# Fitting a minibinder to TsaE

How can a small protein cover exposed aromatic rings while accommodating the acidic side chains around them? That is the problem at this site on TsaE, a gammaproteobacterial tRNA threonylcarbamoyladenosine biosynthesis protein. Rings favor nonpolar cover, whereas carboxylates need water or polar partners.

Target sequence: MPTLLKEKLLDSEQTVLFGKRLSQVCDVATCIYLHGTLGAGKTTLTRGFIQGLGHVGNVKSPTYTLVEPYELSKWQVYHFDLYRLSDPEELEFMGIRDYFGDTSHCLVEWPEKGVGFLPEPDIDLTIAYVGEQREITLQANTDVGLRVLEQL

Starting binder, 93 residues: ESILELINKGDEKKALELAVKALKKVNPNKKLFKKKYGKLFEKARKNPEAYKEEVIKKGPVVMMFIILYLYERGEYEPAYIWLKWYMEYLENN

The predicted pose of the binder on its target:
Amino acid sequence: MPTLLKEKLLDSEQTVLFGKRLSQVCDVATCIYLHGTLGAGKTTLTRGFIQGLGHVGNVKSPTYTLVEPYELSKWQVYHFDLYRLSDPEELEFMGIRDYFGDTSHCLVEWPEKGVGFLPEPDIDLTIAYVGEQREITLQANTDVGLRVLEQL
Amino acid sequence: ESILELINKGDEKKALELAVKALKKVNPNKKLFKKKYGKLFEKARKNPEAYKEEVIKKGPVVMMFIILYLYERGEYEPAYIWLKWYMEYLENN
């Protein structure tokens, strides 16, 4: 079973569609770290994921709180953007551990800002430019992550 | 209306109410915050100007909880002062 999956994405529409595909195979609570430079497509992928689970409306990076909850029919989905985090210890005050329950998916942008205070992700997902296109790379880190990659 | 728009209009009450509503989406560990930053919170409550730099150095989550906990105590004037500085922090970072 592969622990690594790579796929090329031509544009933002394919990034949204990948997010939707990913959401459809996350059949248990899944923690996904999103890596990539500013503008690479992390939030675009997150929008596809959340919309794929039934959200109607826009998905933007959290404005005021570093986290935006989405209460969907089957799932809670928590979208974190840690870009503005100053000290990883601050995550303790947010009650960070409570977001990673058995009925919630977590998508974490800029997870390196929280090193030492975030759980191990099921999947490390990287979006990088390759020429004029983007390449998405998924690294499974747990049995949950492996099952997700198997079904993609 | 956004929090920044309400601040620019001088609608302190609505700005603070909207901010606190957003901040309550965070699942705060109040016991841990009081243990680690209870003394800093009292300084920020009593003398916001004197402790502005010290609090900002702790980070945006500490600022968020200072706003939230001042609001919970009914101390709206200092809560609003910290809200304005928090919004400036977000704009510059």

Every structure and outcome here is computed rather than measured, and each effect reflects how the modelled interface is rated. Each mutant is compared with the baseline, the best design so far. Residues are the binder's unless marked as the target's.

## N27D + V62N + N93L

Q: What follows from changing two loop asparagines and a helix 5 valine?

A: Predicted affinity falls, and the mutant has no reliable placement. In the baseline, Asn27 hydrogen-bonds to target Gly95, Asp98 and Tyr99. An aspartate there may repel target Asp98, though the other changes could contribute.

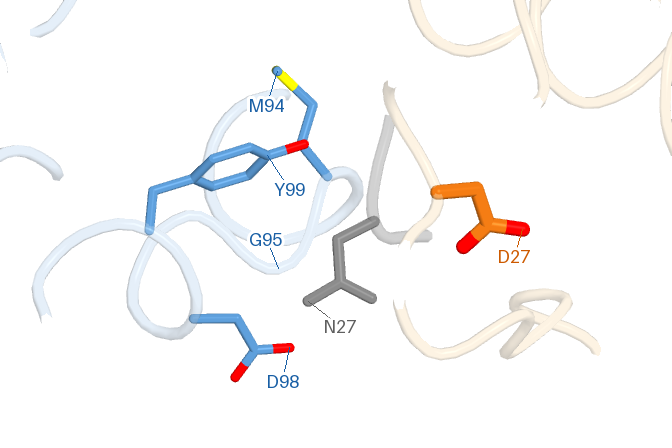
N27D near target Met94, Gly95, Asp98 and Tyr99, with the old side chain gray, the new orange and target residues blue. These views use one predicted model apiece and draw its polar contacts as dashes; the text follows the consensus of the predictions, so the two can differ.

## A22E + K58R + G59N

Q: How do larger residues fare in helix 2, helix 4 and the loop after it?

A: The mutant comes out behind in the prediction, with its position uncertain. Ala22 only grazes target Tyr64 and Thr65, and Lys58 and Gly59 graze target Glu90, so contacts explain little.

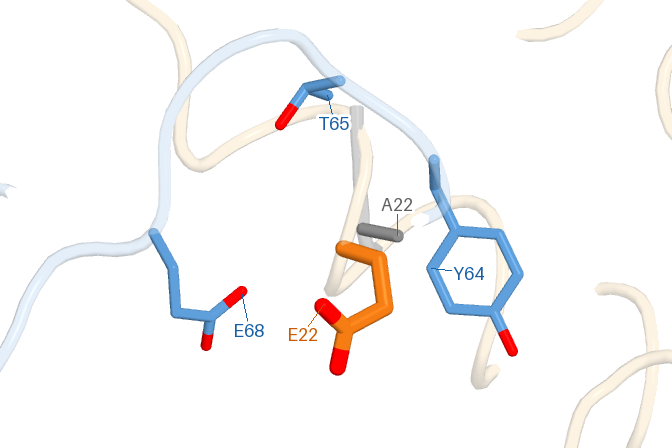
A22E beside target Tyr64, Thr65 and Glu68.

## N92K

Q: Does a positive charge late in helix 6 matter?

A: Predicted binding is essentially unchanged, and the baseline stays. Neither asparagine nor lysine makes lasting contact with the target.

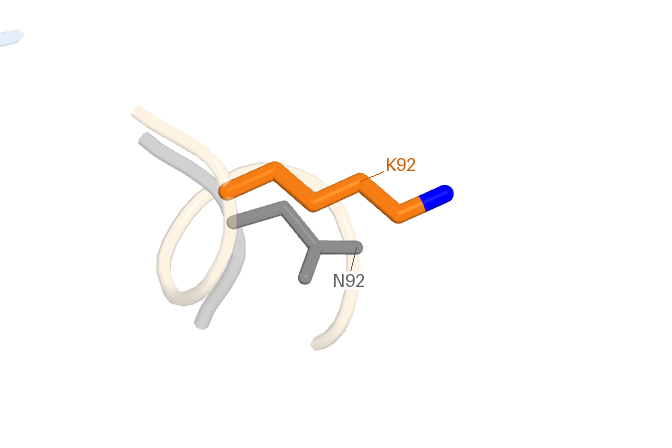
N92K, with no target residue close enough to draw.

## F33Y + K36L + M64E

Q: What happens when helix 3 trades a charge away and helix 5 gains one?

A: Predicted affinity is far lower, and no dependable complex emerges. Leucine cannot reproduce the salt bridge from Lys36 to target Glu89, and Glu64 puts a charge where methionine rests against target Thr65. Either could be costly.

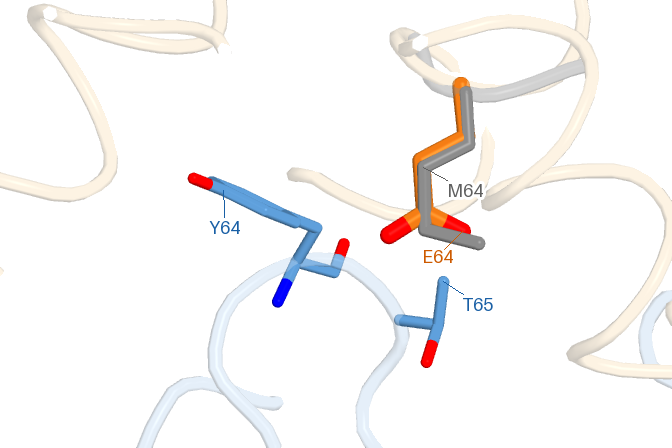
M64E laid onto the baseline's pose, beside target Tyr64 and Thr65.

## P28F

Q: What does replacing a loop proline with phenylalanine do?

A: Predicted affinity rises sharply, making this the new baseline. Both residues merely brush target Phe93 and Met94, although Met64 gains packing against target Leu66. Removing proline's backbone constraint may let the loop settle differently, but direct contacts do not explain the gain.

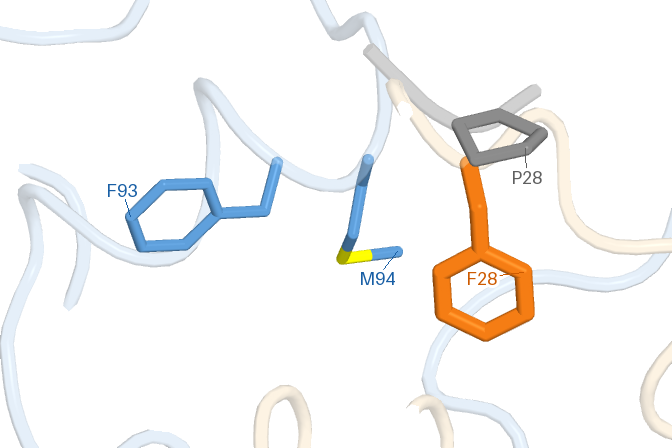
P28F near target Phe93 and Met94.

## A22E + M64Q

Q: How do polar replacements in helices 2 and 5 fare?

A: Predicted binding is improved, and both changes carry forward. Glu22 packs against target Tyr64 despite the like charge of target Glu68 nearby. Gln64 gives up methionine's packing on target Thr65 and Leu66, while Lys25, Val61 and Val62 gain contacts, suggesting a resettled interface. Neither change can be credited alone, but the earlier setback with A22E evidently does not rule out glutamate.

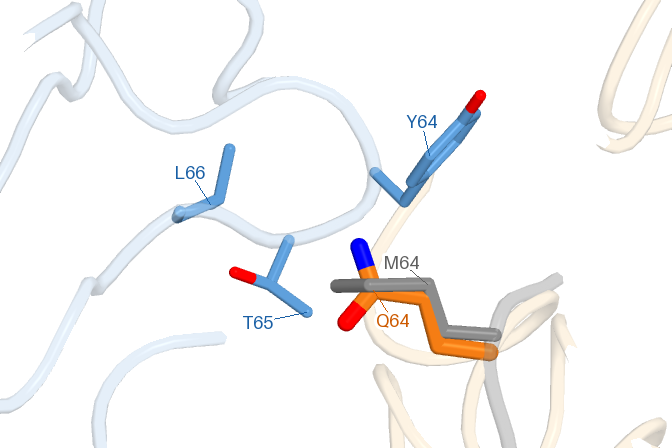
M64Q beside target Tyr64, Thr65 and Leu66.

## K36R + L90I

Q: What comes of conservative swaps in helices 3 and 6?

A: The pair is expected to reduce affinity. Arg36 forms its salt bridge with target Glu92 instead of Glu89. Ile90 still packs against target Tyr64 and Arg84 but loses the backbone hydrogen bond to the latter. Similar side chains need not preserve geometry.

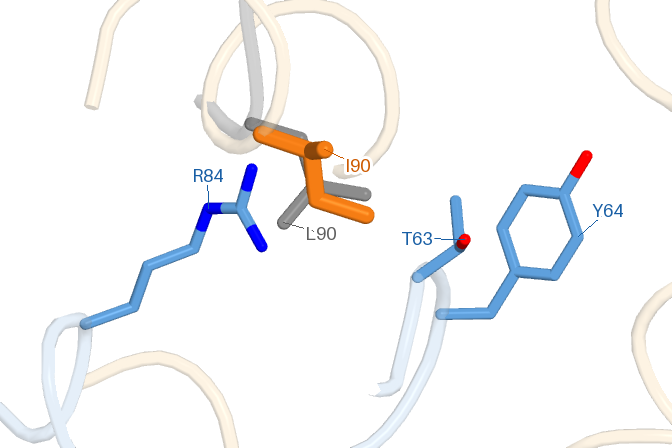
L90I beside target Thr63, Tyr64 and Arg84.

## L23Y + Y86S

Q: What if helix 2 gains a tyrosine and helix 6 loses one?

A: Predicted affinity falls steeply. Tyr23 adds packing on target Tyr64, but Ser86 is apparently too short to keep tyrosine's hydrogen bond to that residue's backbone. Gln64 now bonds there instead, while Asn27 loses its backbone bond to target Gly95.

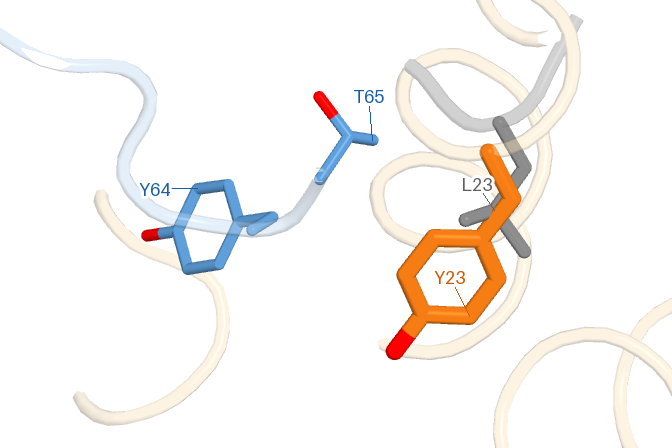
L23Y near target Tyr64 and Thr65.

## N29D + L32V

Q: How does the binder respond to an acidic loop residue and a shorter side chain in helix 3?

A: Predicted binding is greatly reduced. Asp29 keeps its backbone hydrogen bond to target Phe93 but stops packing on it, as does Lys36. Val32 retains leucine's partners, and Asn27 loses its bond to target Gly95. The added negative charge may suit this acidic patch poorly.

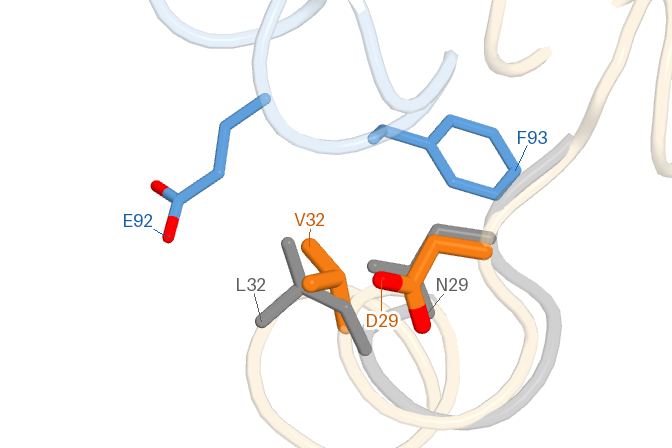
N29D + L32V beside target Glu92 and Phe93.

## K58N + Q64L + N93M

Q: What results from changing helix 4, helix 5 and the last residue together?

A: The mutant comes out far behind in the prediction. Met93 gains packing on target Arg84, and positions 58 and 64 remain marginal. Lys25 and Val62 lose packing on target Glu68 and Phe93, respectively, but these shifts hardly explain so large a drop.

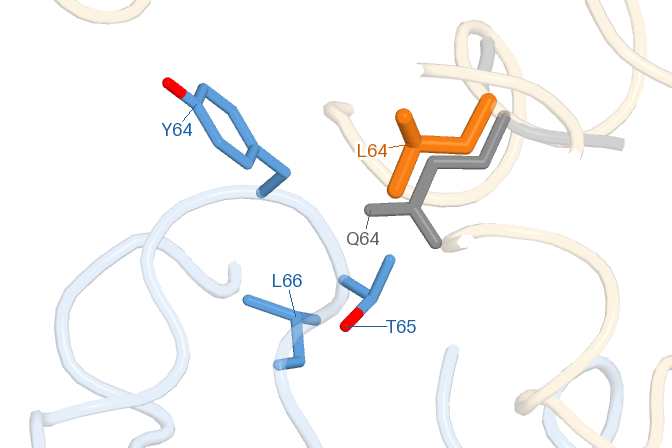
Q64L near target Tyr64, Thr65 and Leu66.

## G59A + L90F

Q: What does added bulk do in the loop before helix 5 and in helix 6?

A: Predicted affinity is much lower, with no trustworthy binding mode. Phenylalanine may crowd target Tyr64 and Arg84, where Leu90 fits, or the loop may need glycine's conformational freedom.

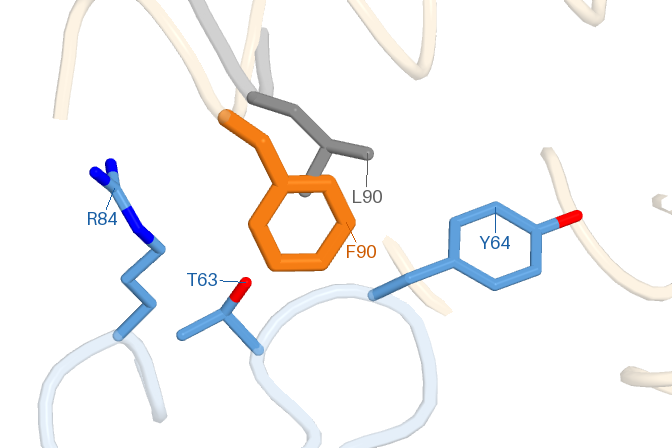
L90F beside target Thr63, Tyr64 and Arg84.

## V62P + F65I + M87I

Q: How does exchanging three nonpolar residues in helices 5 and 6 work out?

A: The mutant comes out ahead in the prediction and becomes the baseline. Proline has no backbone NH, so Val62's hydrogen bond to target Glu90 gives way to packing. Ile65 grazes target Phe93, and Ile87 keeps methionine's contact with target Tyr64. Val26 and Pro60 gain packing on target Val67 and Glu90, respectively. Proline may steady the start of helix 5, though its contribution is not isolated.

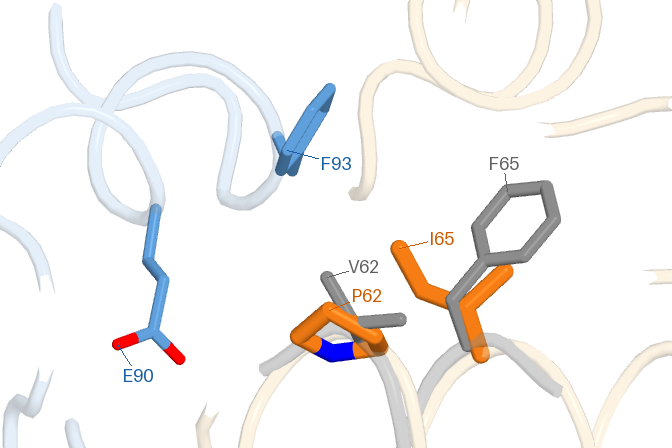
V62P + F65I near target Glu90 and Phe93.

## L4N + F28M + K58I

Q: What is the effect of changes in helix 1, the loop after helix 2, and helix 4?

A: Predicted affinity is lower. All three positions touch the target only lightly, before and after. The cost may be indirect, since Val26 loses packing on target Met94 and Lys36 on target Phe93.

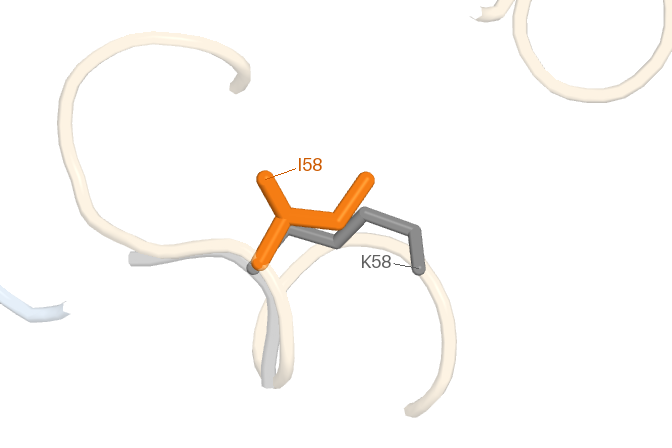
K58I, with no target residue close enough to draw.

## V26Y + I87Y

Q: How do tyrosines fare in place of two branched side chains, in a loop and helix 6?

A: They are expected to reduce affinity substantially. Tyr26 gains hydrogen bonds to target Thr65 and the backbone of target Val67 but loses valine's packing on target Met94. Tyr87 still meets target Tyr64. Ile3 and Asn27 lose backbone hydrogen bonds, suggesting that the bulk displaces neighboring contacts.

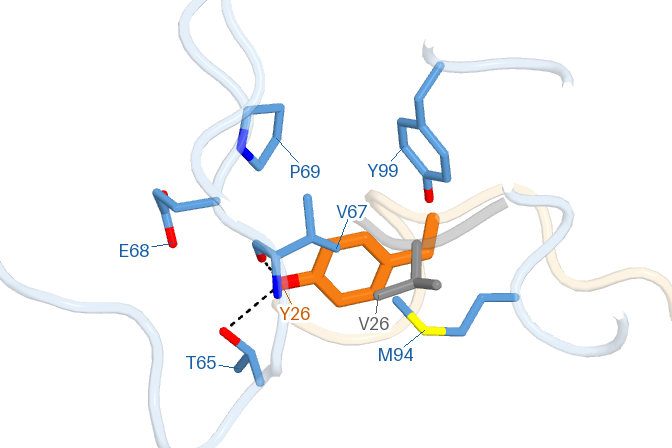
V26Y among target Thr65, Val67, Glu68, Pro69, Met94 and Tyr99.

## Y89W + L90I

Q: What happens when adjacent helix 6 residues change together?

A: Predicted binding stays about level, so the baseline remains. Trp89 packs against target Arg84, which tyrosine only brushes. Ile90 keeps target Tyr64 but loses both its packing and its backbone bond to target Arg84. The gain and loss may cancel.

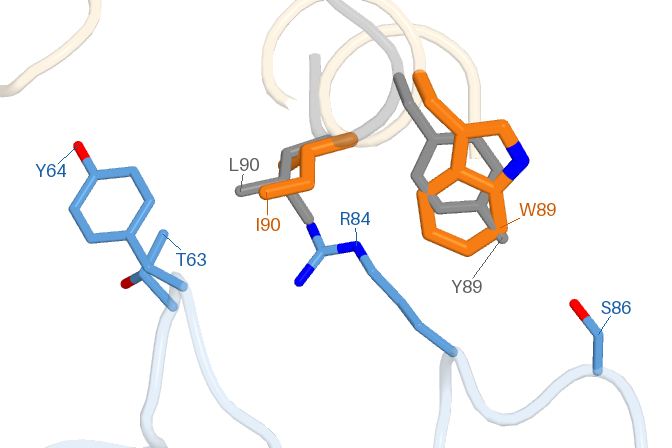
Y89W + L90I near target Thr63, Tyr64, Arg84 and Ser86.

## R73N

Q: Does removing a charge from helix 5 matter?

A: Predicted affinity is about the same, and the change is not kept. Neither side chain engages the target consistently.

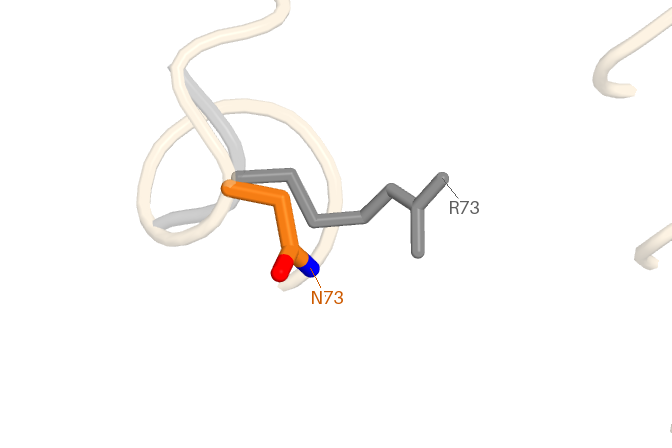
R73N, with no target residue close enough to draw.

## L32V + G59D + L90F

Q: What follows from reshaping leucines in helices 3 and 6 and making the loop glycine acidic?

A: Predicted affinity falls heavily, and the placement is unreliable. Asp59 would bring a like charge near target Glu90, Val32 could cover target Phe93 less well, and Phe90 could crowd target Tyr64. Every mutant that replaces Gly59 lacks a reliable placement, but none changes it alone.

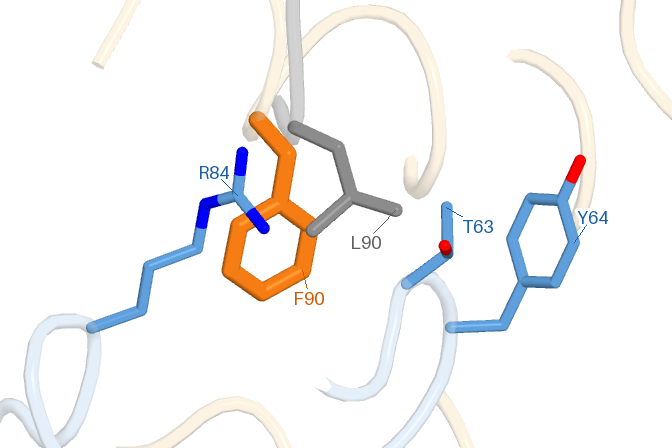
L90F laid onto the baseline's pose, beside target Thr63, Tyr64 and Arg84.

## The final design and what the site favors

The best design carries A22E + P28F + V62P + M64Q + F65I + M87I. It comes out far ahead of the start in the prediction, with a confidently modelled interface.

Final sequence: ESILELINKGDEKKALELAVKELKKVNFNKKLFKKKYGKLFEKARKNPEAYKEEVIKKGPVPMQIIILYLYERGEYEPAYIWLKWYIEYLENN

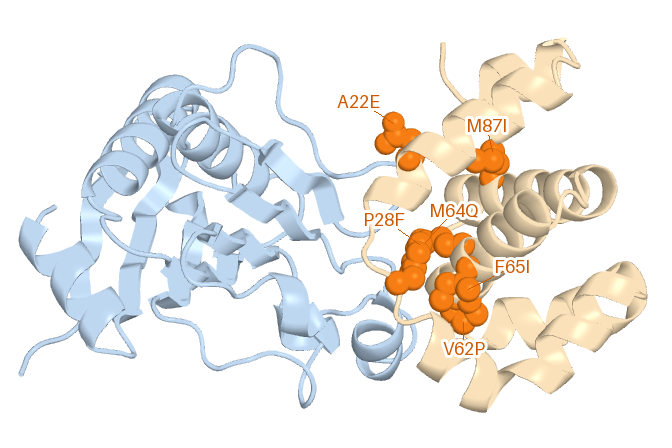
The final complex, with the target pale blue, the binder pale orange and side chains that differ from the start as orange spheres.

The predictions favor close cover of two target rings. Target Tyr64 is surrounded by Ile3, Glu22, Tyr86, Ile87 and Leu90, with Tyr86 also bonding to its backbone. Target Phe93 is covered by Asn29, Leu32, Phe33, Lys36, Tyr37 and Val61. Compact, nonpolar Val26 reaches target Thr65, Val67 and Met94.

The target's acids take polar partners: Lys25 for Glu68, Lys36 for Glu89, neutral Asn27 for Asp98 and the backbone of Val61 for Glu90. Phenylalanine over proline at binder position 28 is the only isolated gain, while positions 73 and 92 tolerate the changes tried.

With the caution that the evidence comes from combined changes, the predictions favor keeping Gly59 and Gln64, and avoiding acids at binder positions 27 and 29, large rings at 26 and 90, and shorter side chains at 32 and 86.